User: The target is a CopG family transcriptional regulator from Sphingomonadales.

Target sequence: MQRYRVLQTYVPPLIADWILEQSNTRDTSVSVVIRDHLVTAWNRDNDHADRPGGSDPARQMVFLTTALDALLASHPDDTLRKRTHAAYHRRLAQLGFIPARAKEAGDEE

Starting minibinder: SSKEKEKKMREYQAIYRGALTILTGIVVYLMSAPKLSKEDKKELKEILEDIKKELEKIIKDLKKSGIDSKEYEIVLLLADIILIVIEKSN

In silico complex, binder last:
Amino acid sequence: MQRYRVLQTYVPPLIADWILEQSNTRDTSVSVVIRDHLVTAWNRDNDHADRPGGSDPARQMVFLTTALDALLASHPDDTLRKRTHAAYHRRLAQLGFIPARAKEAGDEE
Amino acid sequence: SSKEKEKKMREYQAIYRGALTILTGIVVYLMSAPKLSKEDKKELKEILEDIKKELEKIIKDLKKSGIDSKEYEIVLLLADIILIVIEKSN
């Protein structure tokens, strides 16, 4: 709560109606809808400064997976990366991206 | 109706793209920040939890409708991995 600040402004009626419609459609508060739009605009305006992947989801996914693996590799808990990779592969199998391999014989176990 | 289904799917795709953009921004910040303050961790966790809640609503609706939800579930997984990195940061 204290990390959020209140800003006030007049909004043209057409834009206000648009925001209210989204609030109703999404079943969420007007404040959340407004904040989401402001965060999106902020990210767009700051995205010109070397943001990996720009606004392309495929490129963003490649960056995210690569960067997160690097962060895991540099983490003080040297078992975290291996455990995260194992959980990731299990989740991929659950989602049907790879065969659901019955690896009861776990390689390390 | 086909028209309302298409509008809903466009809204879900907008949330999907927004989530990826926000996650990307968080990871860029994590790679360049020398240290996370306790306040930074709290703010990032709240943002990530909000994203997860929205994605979970979408996934639930898609599964109820018999529509493939895998792309949204992957973003949910990425958010969880980021939370692990933040929680284990010194």
């Amino acid at each position: 709560m204290q990390r959020y600040r209140v800003l006030q402004t007049y909004v043209p009626p057409l834009i206000a109606d648009w925001i209210l419609e989204q609030s109703n459609t999404r079943d969420t508060s007007v404040s959340v809808v407004i904040r989401d739009h402001l965060v999106t605009a902020w990210n767009r305006d700051n995205d010109h400064a070397d943001r990996p992947g720009g606004s392309d989801p495929a490129r963003q996914m490649v960056f995210l997976t690569t960067a997160l693996d690097a962060l895991l590799a540099s983490h003080p808990d040297d078992t975290l990366r291996k455990r995260t990779h194992a959980a990731y592969h299990r989740r991929l199998a659950q989602l049907g991206f790879i065969p659901a391999r019955a690896k009861e014989a776990g390689d390390e176990e | 109706s086909s028209k309302e289904k298409e509008k809903k799917m466009r809204e879900y795709q907008a949330i999907y793209r927004g989530a990826l953009t926000i996650l990307t921004g968080i990871v860029v910040y994590l790679m360049s920040a020398p240290k996370l303050s306790k306040e930074d961790k709290k703010e990032l966790k709240e943002i990530l939890e909000d994203i997860k809640k929205e994605l979970e609503k979408i996934i639930k609706d898609l599964k109820k409708s018999g529509i493939d939800s895998k792309e949204y579930e992957i973003v949910l997984l990425l958010a969880d991995i980021i939370l692990i990195v933040i929680e284990k940061s010194n």

Reply: All the structures and binding effects discussed here are predicted, and none is measured.

User: What does G25→D do in the binder's first helix?

Reply: It is predicted to improve binding, and this mutant becomes the parent. Glycine grazes target R51, while aspartate grazes target Y4. The clearer changes lie elsewhere: binder R17 gains a hydrogen bond to the backbone of target S55, and binder T21 and D50 settle against target W42 and V32, respectively. Replacing a flexible glycine may steady the helix.

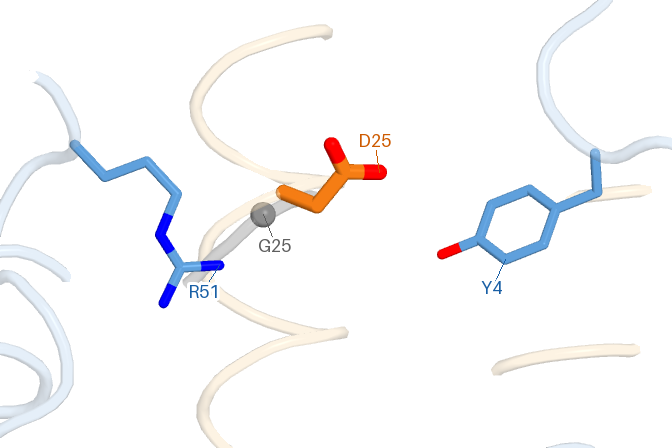
G25→D beside target Y4 and R51, with the old side chain gray, the new one orange and target residues blue. Throughout, dashed lines are the polar contacts of just the one model drawn; a bond that most other predictions lack is treated as absent in the text.

User: What about K88→N in helix 3?

Reply: The prediction is essentially unchanged, so the parent stays. Like lysine, asparagine rests against target H75 and L80 and keeps a backbone hydrogen bond to H75. Lysine's charge and length appear dispensable here.

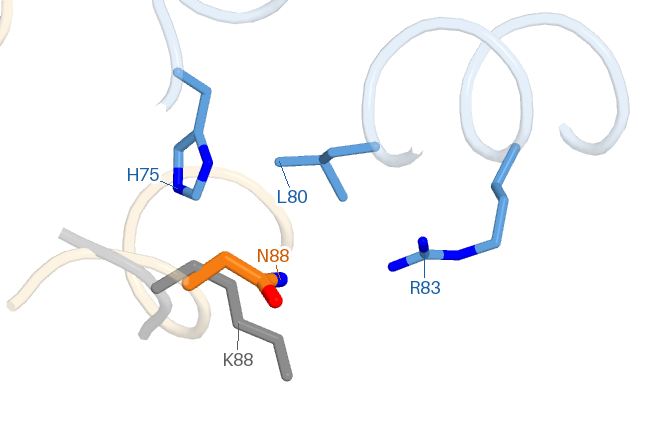
K88→N with target H75, L80 and R83.

User: And Y16→L/E43→I?

Reply: This mutant comes out behind in the prediction. In helix 1, leucine loses the tyrosine's contact with target P57. In helix 2, isoleucine cannot make the glutamate's hydrogen bond to the backbone of target Y4. Neither finds a steady new partner, and either loss could matter.

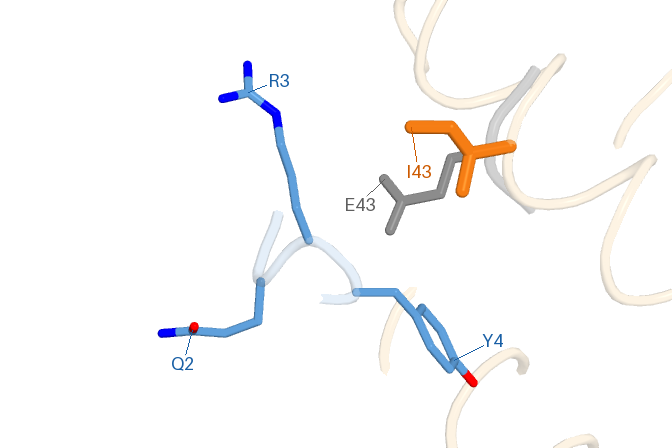
E43→I with target Q2, R3 and Y4.

User: How does T21→M/E71→D fare?

Reply: It is about level with the parent in the model and is not kept. In helix 1, methionine gives up threonine's hydrogen bonds to target N43 and Q60 and its contact with V39, but reaches target H48 and R51, perhaps an even trade. The aspartate in helix 3 only brushes target M61.

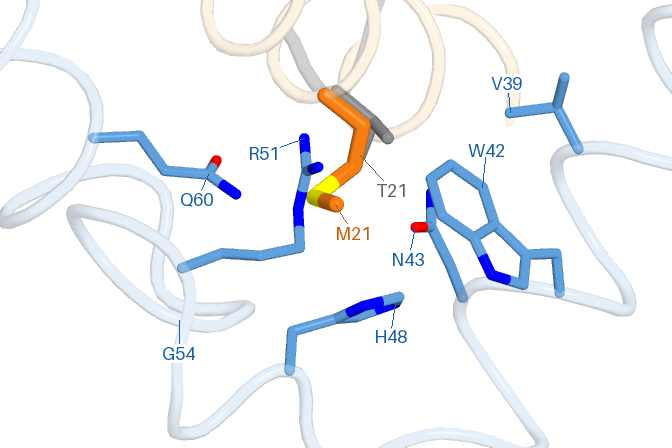
T21→M among target V39, W42, N43, H48, R51 and Q60.

User: What happens with E73→H in helix 3?

Reply: Predicted binding holds steady, and the parent keeps E73. Both side chains lie against target L95, which suggests that this contact does not depend on a negative charge.

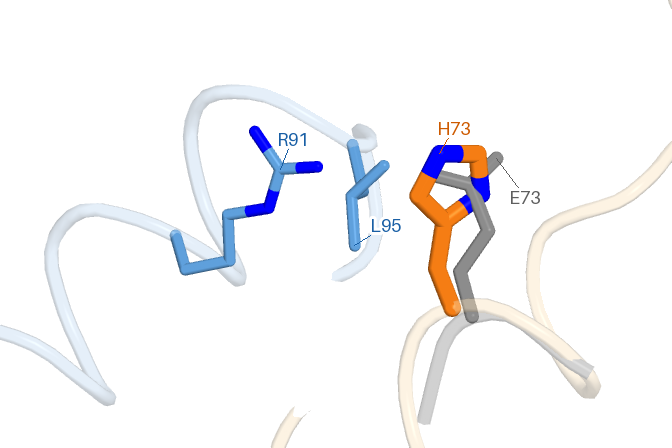
E73→H beside target R91 and L95.

User: What about E11→R/R17→H/E54→P?

Reply: The modelled interface deteriorates. In helix 1, position 11 loses a faint contact with target R26, and H17 stays on target P57 without the bond to S55. In helix 2, proline removes the glutamate's salt bridge to target R26 and its contact with V32. Proline may also distort the helix, though the effects cannot be separated.

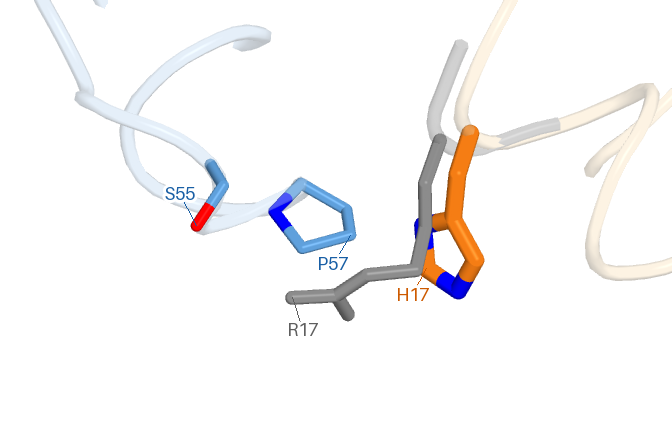
R17→H with target S55 and P57.

User: And M31→Y/I84→W?

Reply: There is no clear predicted change, so neither is kept. In helix 1, tyrosine retains target L71 but exchanges F63 and A67 for A70. In helix 3, tryptophan reaches target T84 and A87, where isoleucine only skimmed L80. Binder V85 meanwhile loses target L71, so gains and losses may cancel.

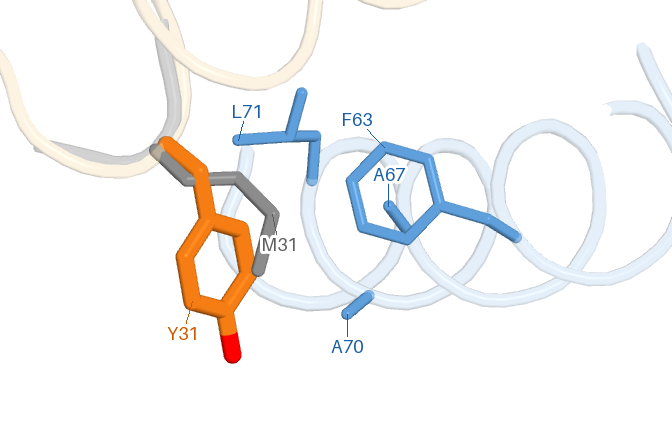
M31→Y among target F63, A67, A70 and L71.

User: What does E43→A do alone?

Reply: It is predicted to impair binding. Alanine cannot hydrogen bond through its side chain to the backbone of target Y4. The binder also shifts, and its T21 loses contact with target V39 and W42. This single mutation suggests that the glutamate helps position the binder by holding the target's N-terminal segment.

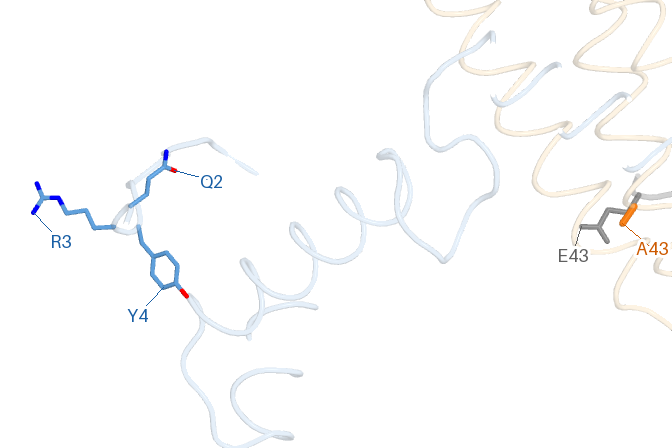
E43→A beside target Q2, R3 and Y4.

User: How about R17→D/D25→A/E73→Y?

Reply: That brings a large predicted loss. Aspartate at 17 loses the bond to target S55 and only grazes P57 and Q60. Alanine at 25 has no steady partner, while Y73 keeps the contact with target L95. Binder T21 also loses its hold on target V39, W42 and N43. The charge reversal at 17 may contribute, but it is not isolated.

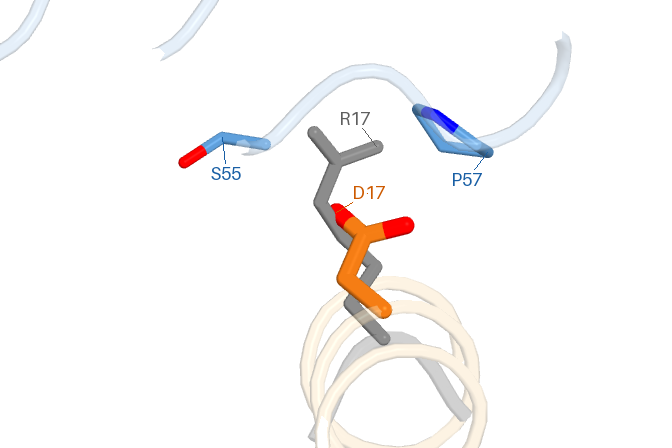
R17→D with target S55 and P57.

User: What about I26→T/I82→T?

Reply: The modelled interface improves, and both mutations enter the parent. Position 26 in helix 1 brushes target Y4 before and after, and position 82 in helix 3 loosens its contact with target L68, so the local contacts do not explain the gain. Elsewhere, binder L20 meets target Q60, binder T24 meets target P52, and binder E43 adds a hydrogen bond to the backbone of target R3.

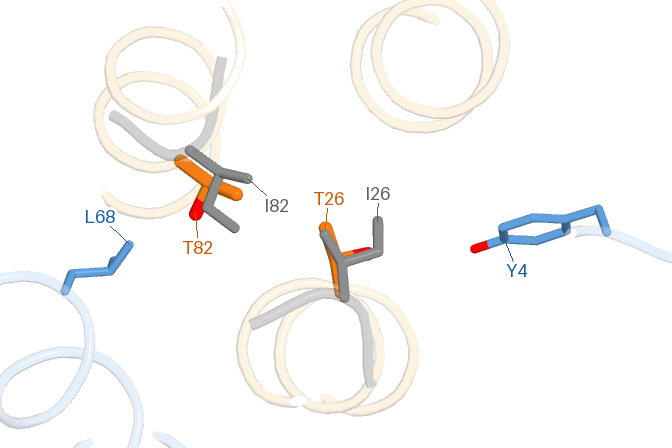
I26→T/I82→T with target Y4 and L68.

User: And I22→W/V27→Y/V85→L?

Reply: This mutant is much less likely to bind, by the model. In helix 1, tryptophan loses isoleucine's contact with target V39, and tyrosine trades target F63 for A67 and L71. In helix 3, leucine keeps target L71 but exchanges L72 for H75. Every side chain grows, so crowding of a close-fitting surface is plausible.

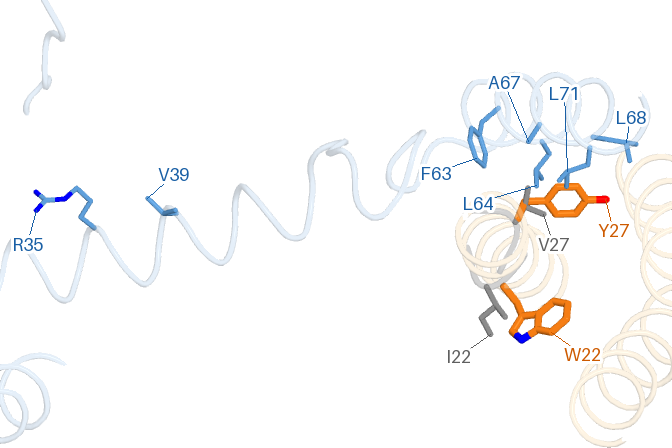
I22→W/V27→Y with target V39, F63, L64, A67, L68 and L71.

User: How does I15→V/L20→M/E43→S compare?

Reply: It falls behind the parent in the prediction. In helix 1, position 15 stays at the fringe, and methionine keeps leucine's partners while adding target L64. Serine, however, scarcely reaches target Y4, whereas glutamate bonds to the backbone of both R3 and Y4. That fits the alanine result at 43, although the other mutations may contribute.

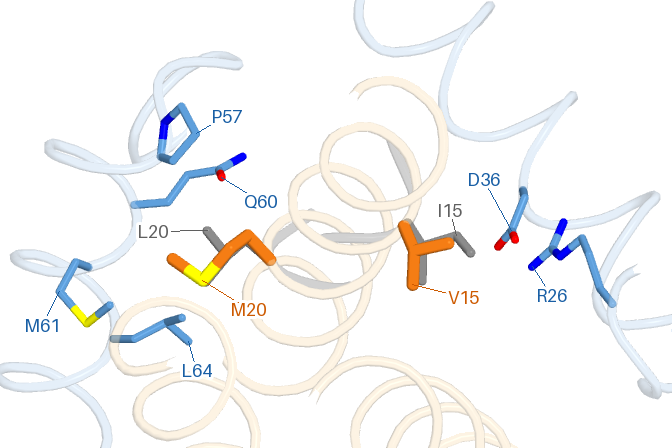
I15→V/L20→M with target R26, D36, P57, Q60, M61 and L64.

User: What does L23→Y do in helix 1?

Reply: It is predicted to impair binding severely. Tyrosine still meets target L64, as leucine does, but binder Y16, L20 and T21 lose target M61, Q60 and W42, respectively. The larger, more polar ring probably fits poorly and disturbs the seating of the helix.

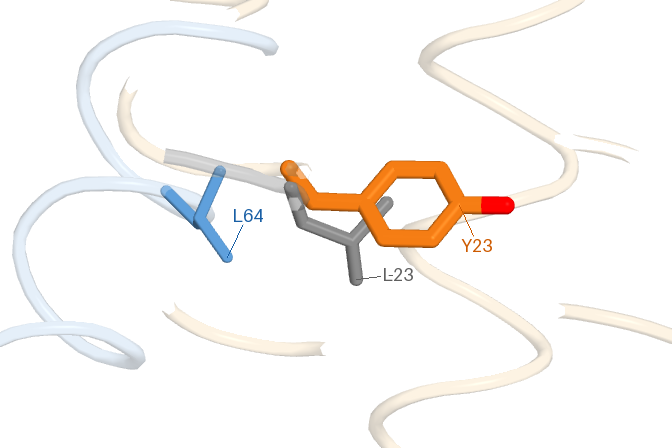
L23→Y beside target L64.

User: What about D25→W/M31→F/E43→I?

Reply: The result is a predicted loss. Tryptophan removes the salt bridge that D25 makes with target R3 in the current parent. Phenylalanine exchanges target F63 for A70. Isoleucine touches target Y4 but loses the bonds to the R3 and Y4 backbone. Hydrophobic groups seem a poor substitute for these polar links.

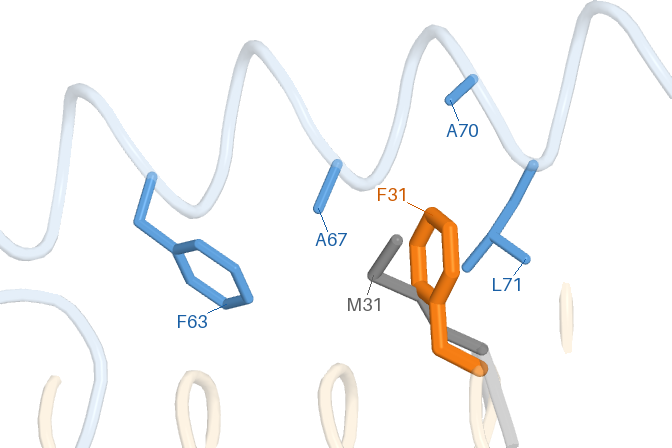
M31→F among target F63, A67, A70 and L71.

User: And L20→I?

Reply: By the model, this mutant is less likely to bind. Isoleucine meets the same target residues, P57, Q60 and M61. However, binder Y16 loses target P57 and M61, and binder T21 loses its hydrogen bond to target Q60. Branching nearer the backbone may alter how the neighbours fit.

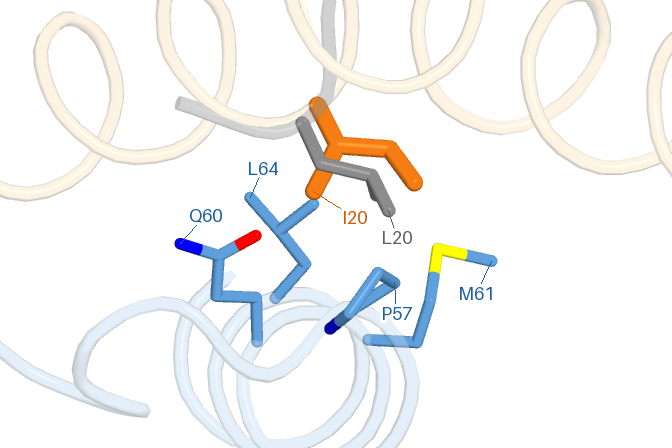
L20→I with target P57, Q60, M61 and L64.

User: What happens with I47→D/S89→M?

Reply: The modelled interface deteriorates. In helix 2, aspartate keeps isoleucine's contact with target Y4, adds a hydrogen bond to it and forms salt bridges with target R3 and R35. Loop position 89 only skims target H75 either way. Binder E43 loses its bond to target R3, and the new pairings may not repay the cost of taking a charge out of water.

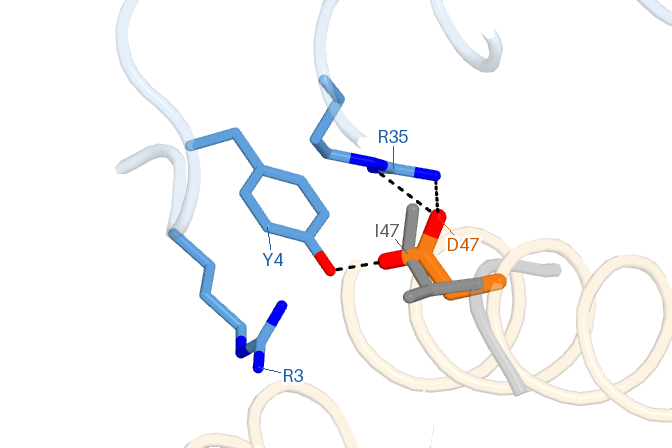
I47→D among target R3, Y4 and R35.

User: How about R17→L/L20→R/E73→F?

Reply: It comes out far behind in the prediction. Position 17 moves from target P57 to N43, and F73 stays on target L95. Arginine at 20 hydrogen bonds to target Q60, but binder T21 loses its own bond there, and binder Y16 loses target P57 and M61. A long, charged side chain may suit this largely nonpolar site badly, though it is not tested alone.

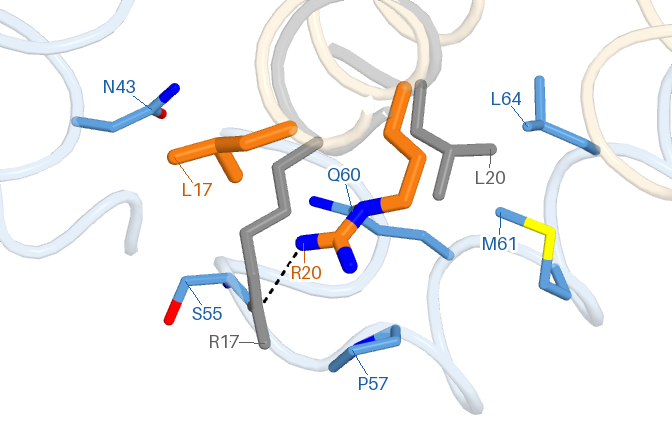
R17→L/L20→R with target N43, S55, P57, Q60, M61 and L64.

User: What about M31→H/V85→Q/K88→H?

Reply: This is a large predicted loss. The binder cannot be placed reliably, so its new contacts are unknown. In the parent, M31 and V85 together cover target F63, A67, L71 and L72, and K88 lies by target H75 and L80. Polar replacements plausibly match that hydrophobic patch poorly.

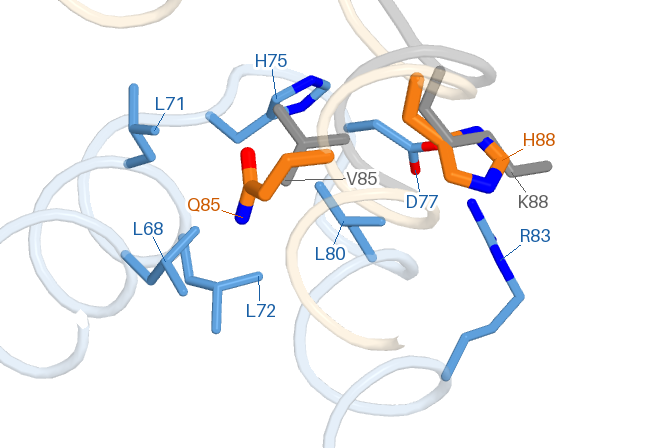
V85→Q/K88→H with target L68, L71, L72, H75 and L80.

User: And I74→Y/L78→V/K88→N in helix 3?

Reply: Together they give a predicted gain, and this mutant becomes the parent. Tyrosine keeps target F97 but leaves M61, while valine picks up target M61 alongside L64. Asparagine preserves lysine's contacts. Nearby, binder E73 gains target F97 and binder L77 gains target L95. Since K88→N is neutral in an earlier parent, repacking around 74 and 78 is the likelier cause, though neither can be credited alone.

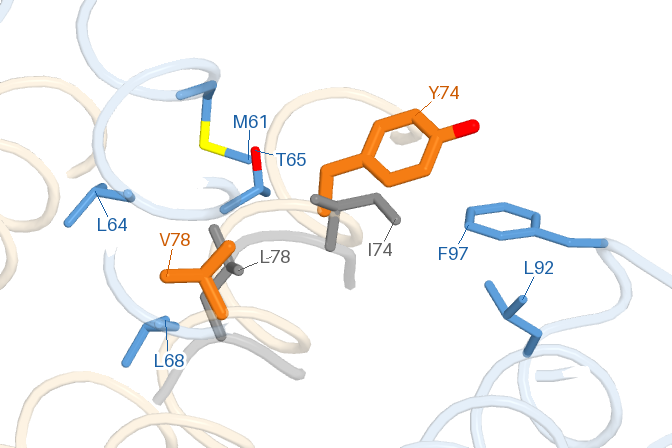
I74→Y/L78→V with target M61, L64, T65, L68, L92 and F97.

User: Which design is best overall?

Reply: The one carrying G25→D/I26→T/I74→Y/L78→V/I82→T/K88→N. By the model it is far more likely to bind than the starting design, and its interface is predicted with confidence.

Final sequence: SSKEKEKKMREYQAIYRGALTILTDTVVYLMSAPKLSKEDKKELKEILEDIKKELEKIIKDLKKSGIDSKEYEYVLLVADITLIVIENSN

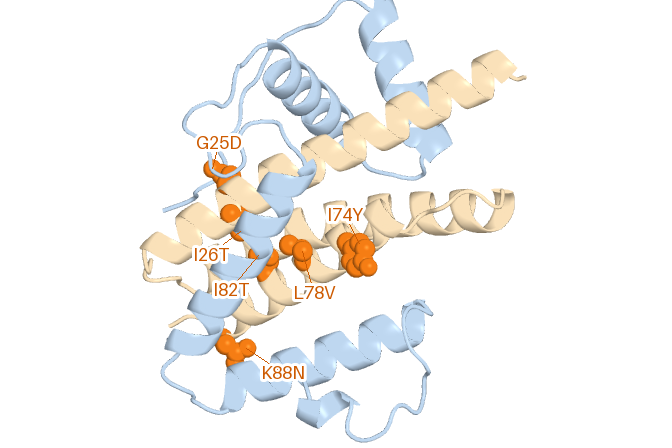
The final complex, with the target pale blue, the binder pale orange and side chains that differ from the start as orange spheres.

User: What does this target want from a binder?

Reply: The predictions favor a close-fitting, mostly aliphatic face on helices 1 and 3. Binder L20, L23, V27, M31, V78, I81 and V85 cover the target's hydrophobic stretch from P57 to L72, while binder Y74 and L77 extend the interface to target F97. Shape appears to matter, since leucine is preferred to isoleucine at 20 and strongly preferred to tyrosine at 23.

Around that face, they favor polar anchors. The best supported is binder E43, whose glutamate reaches the backbone of target R3 and Y4. Binder D25, D50 and E54 pair with target R3, R35 and R26, respectively, and binder R17 and T21 hydrogen bond to target S55 and N43. Binder positions 73 and 88 are more forgiving, accepting histidine and asparagine, respectively.

The predictions argue against shortening binder E43 or making it hydrophobic. With less certainty, because the mutations come in groups, they also disfavor large rings at binder positions 22 and 27, charge at 20 or 47, an acid at 17, proline at 54, and polar side chains at 31 and 85.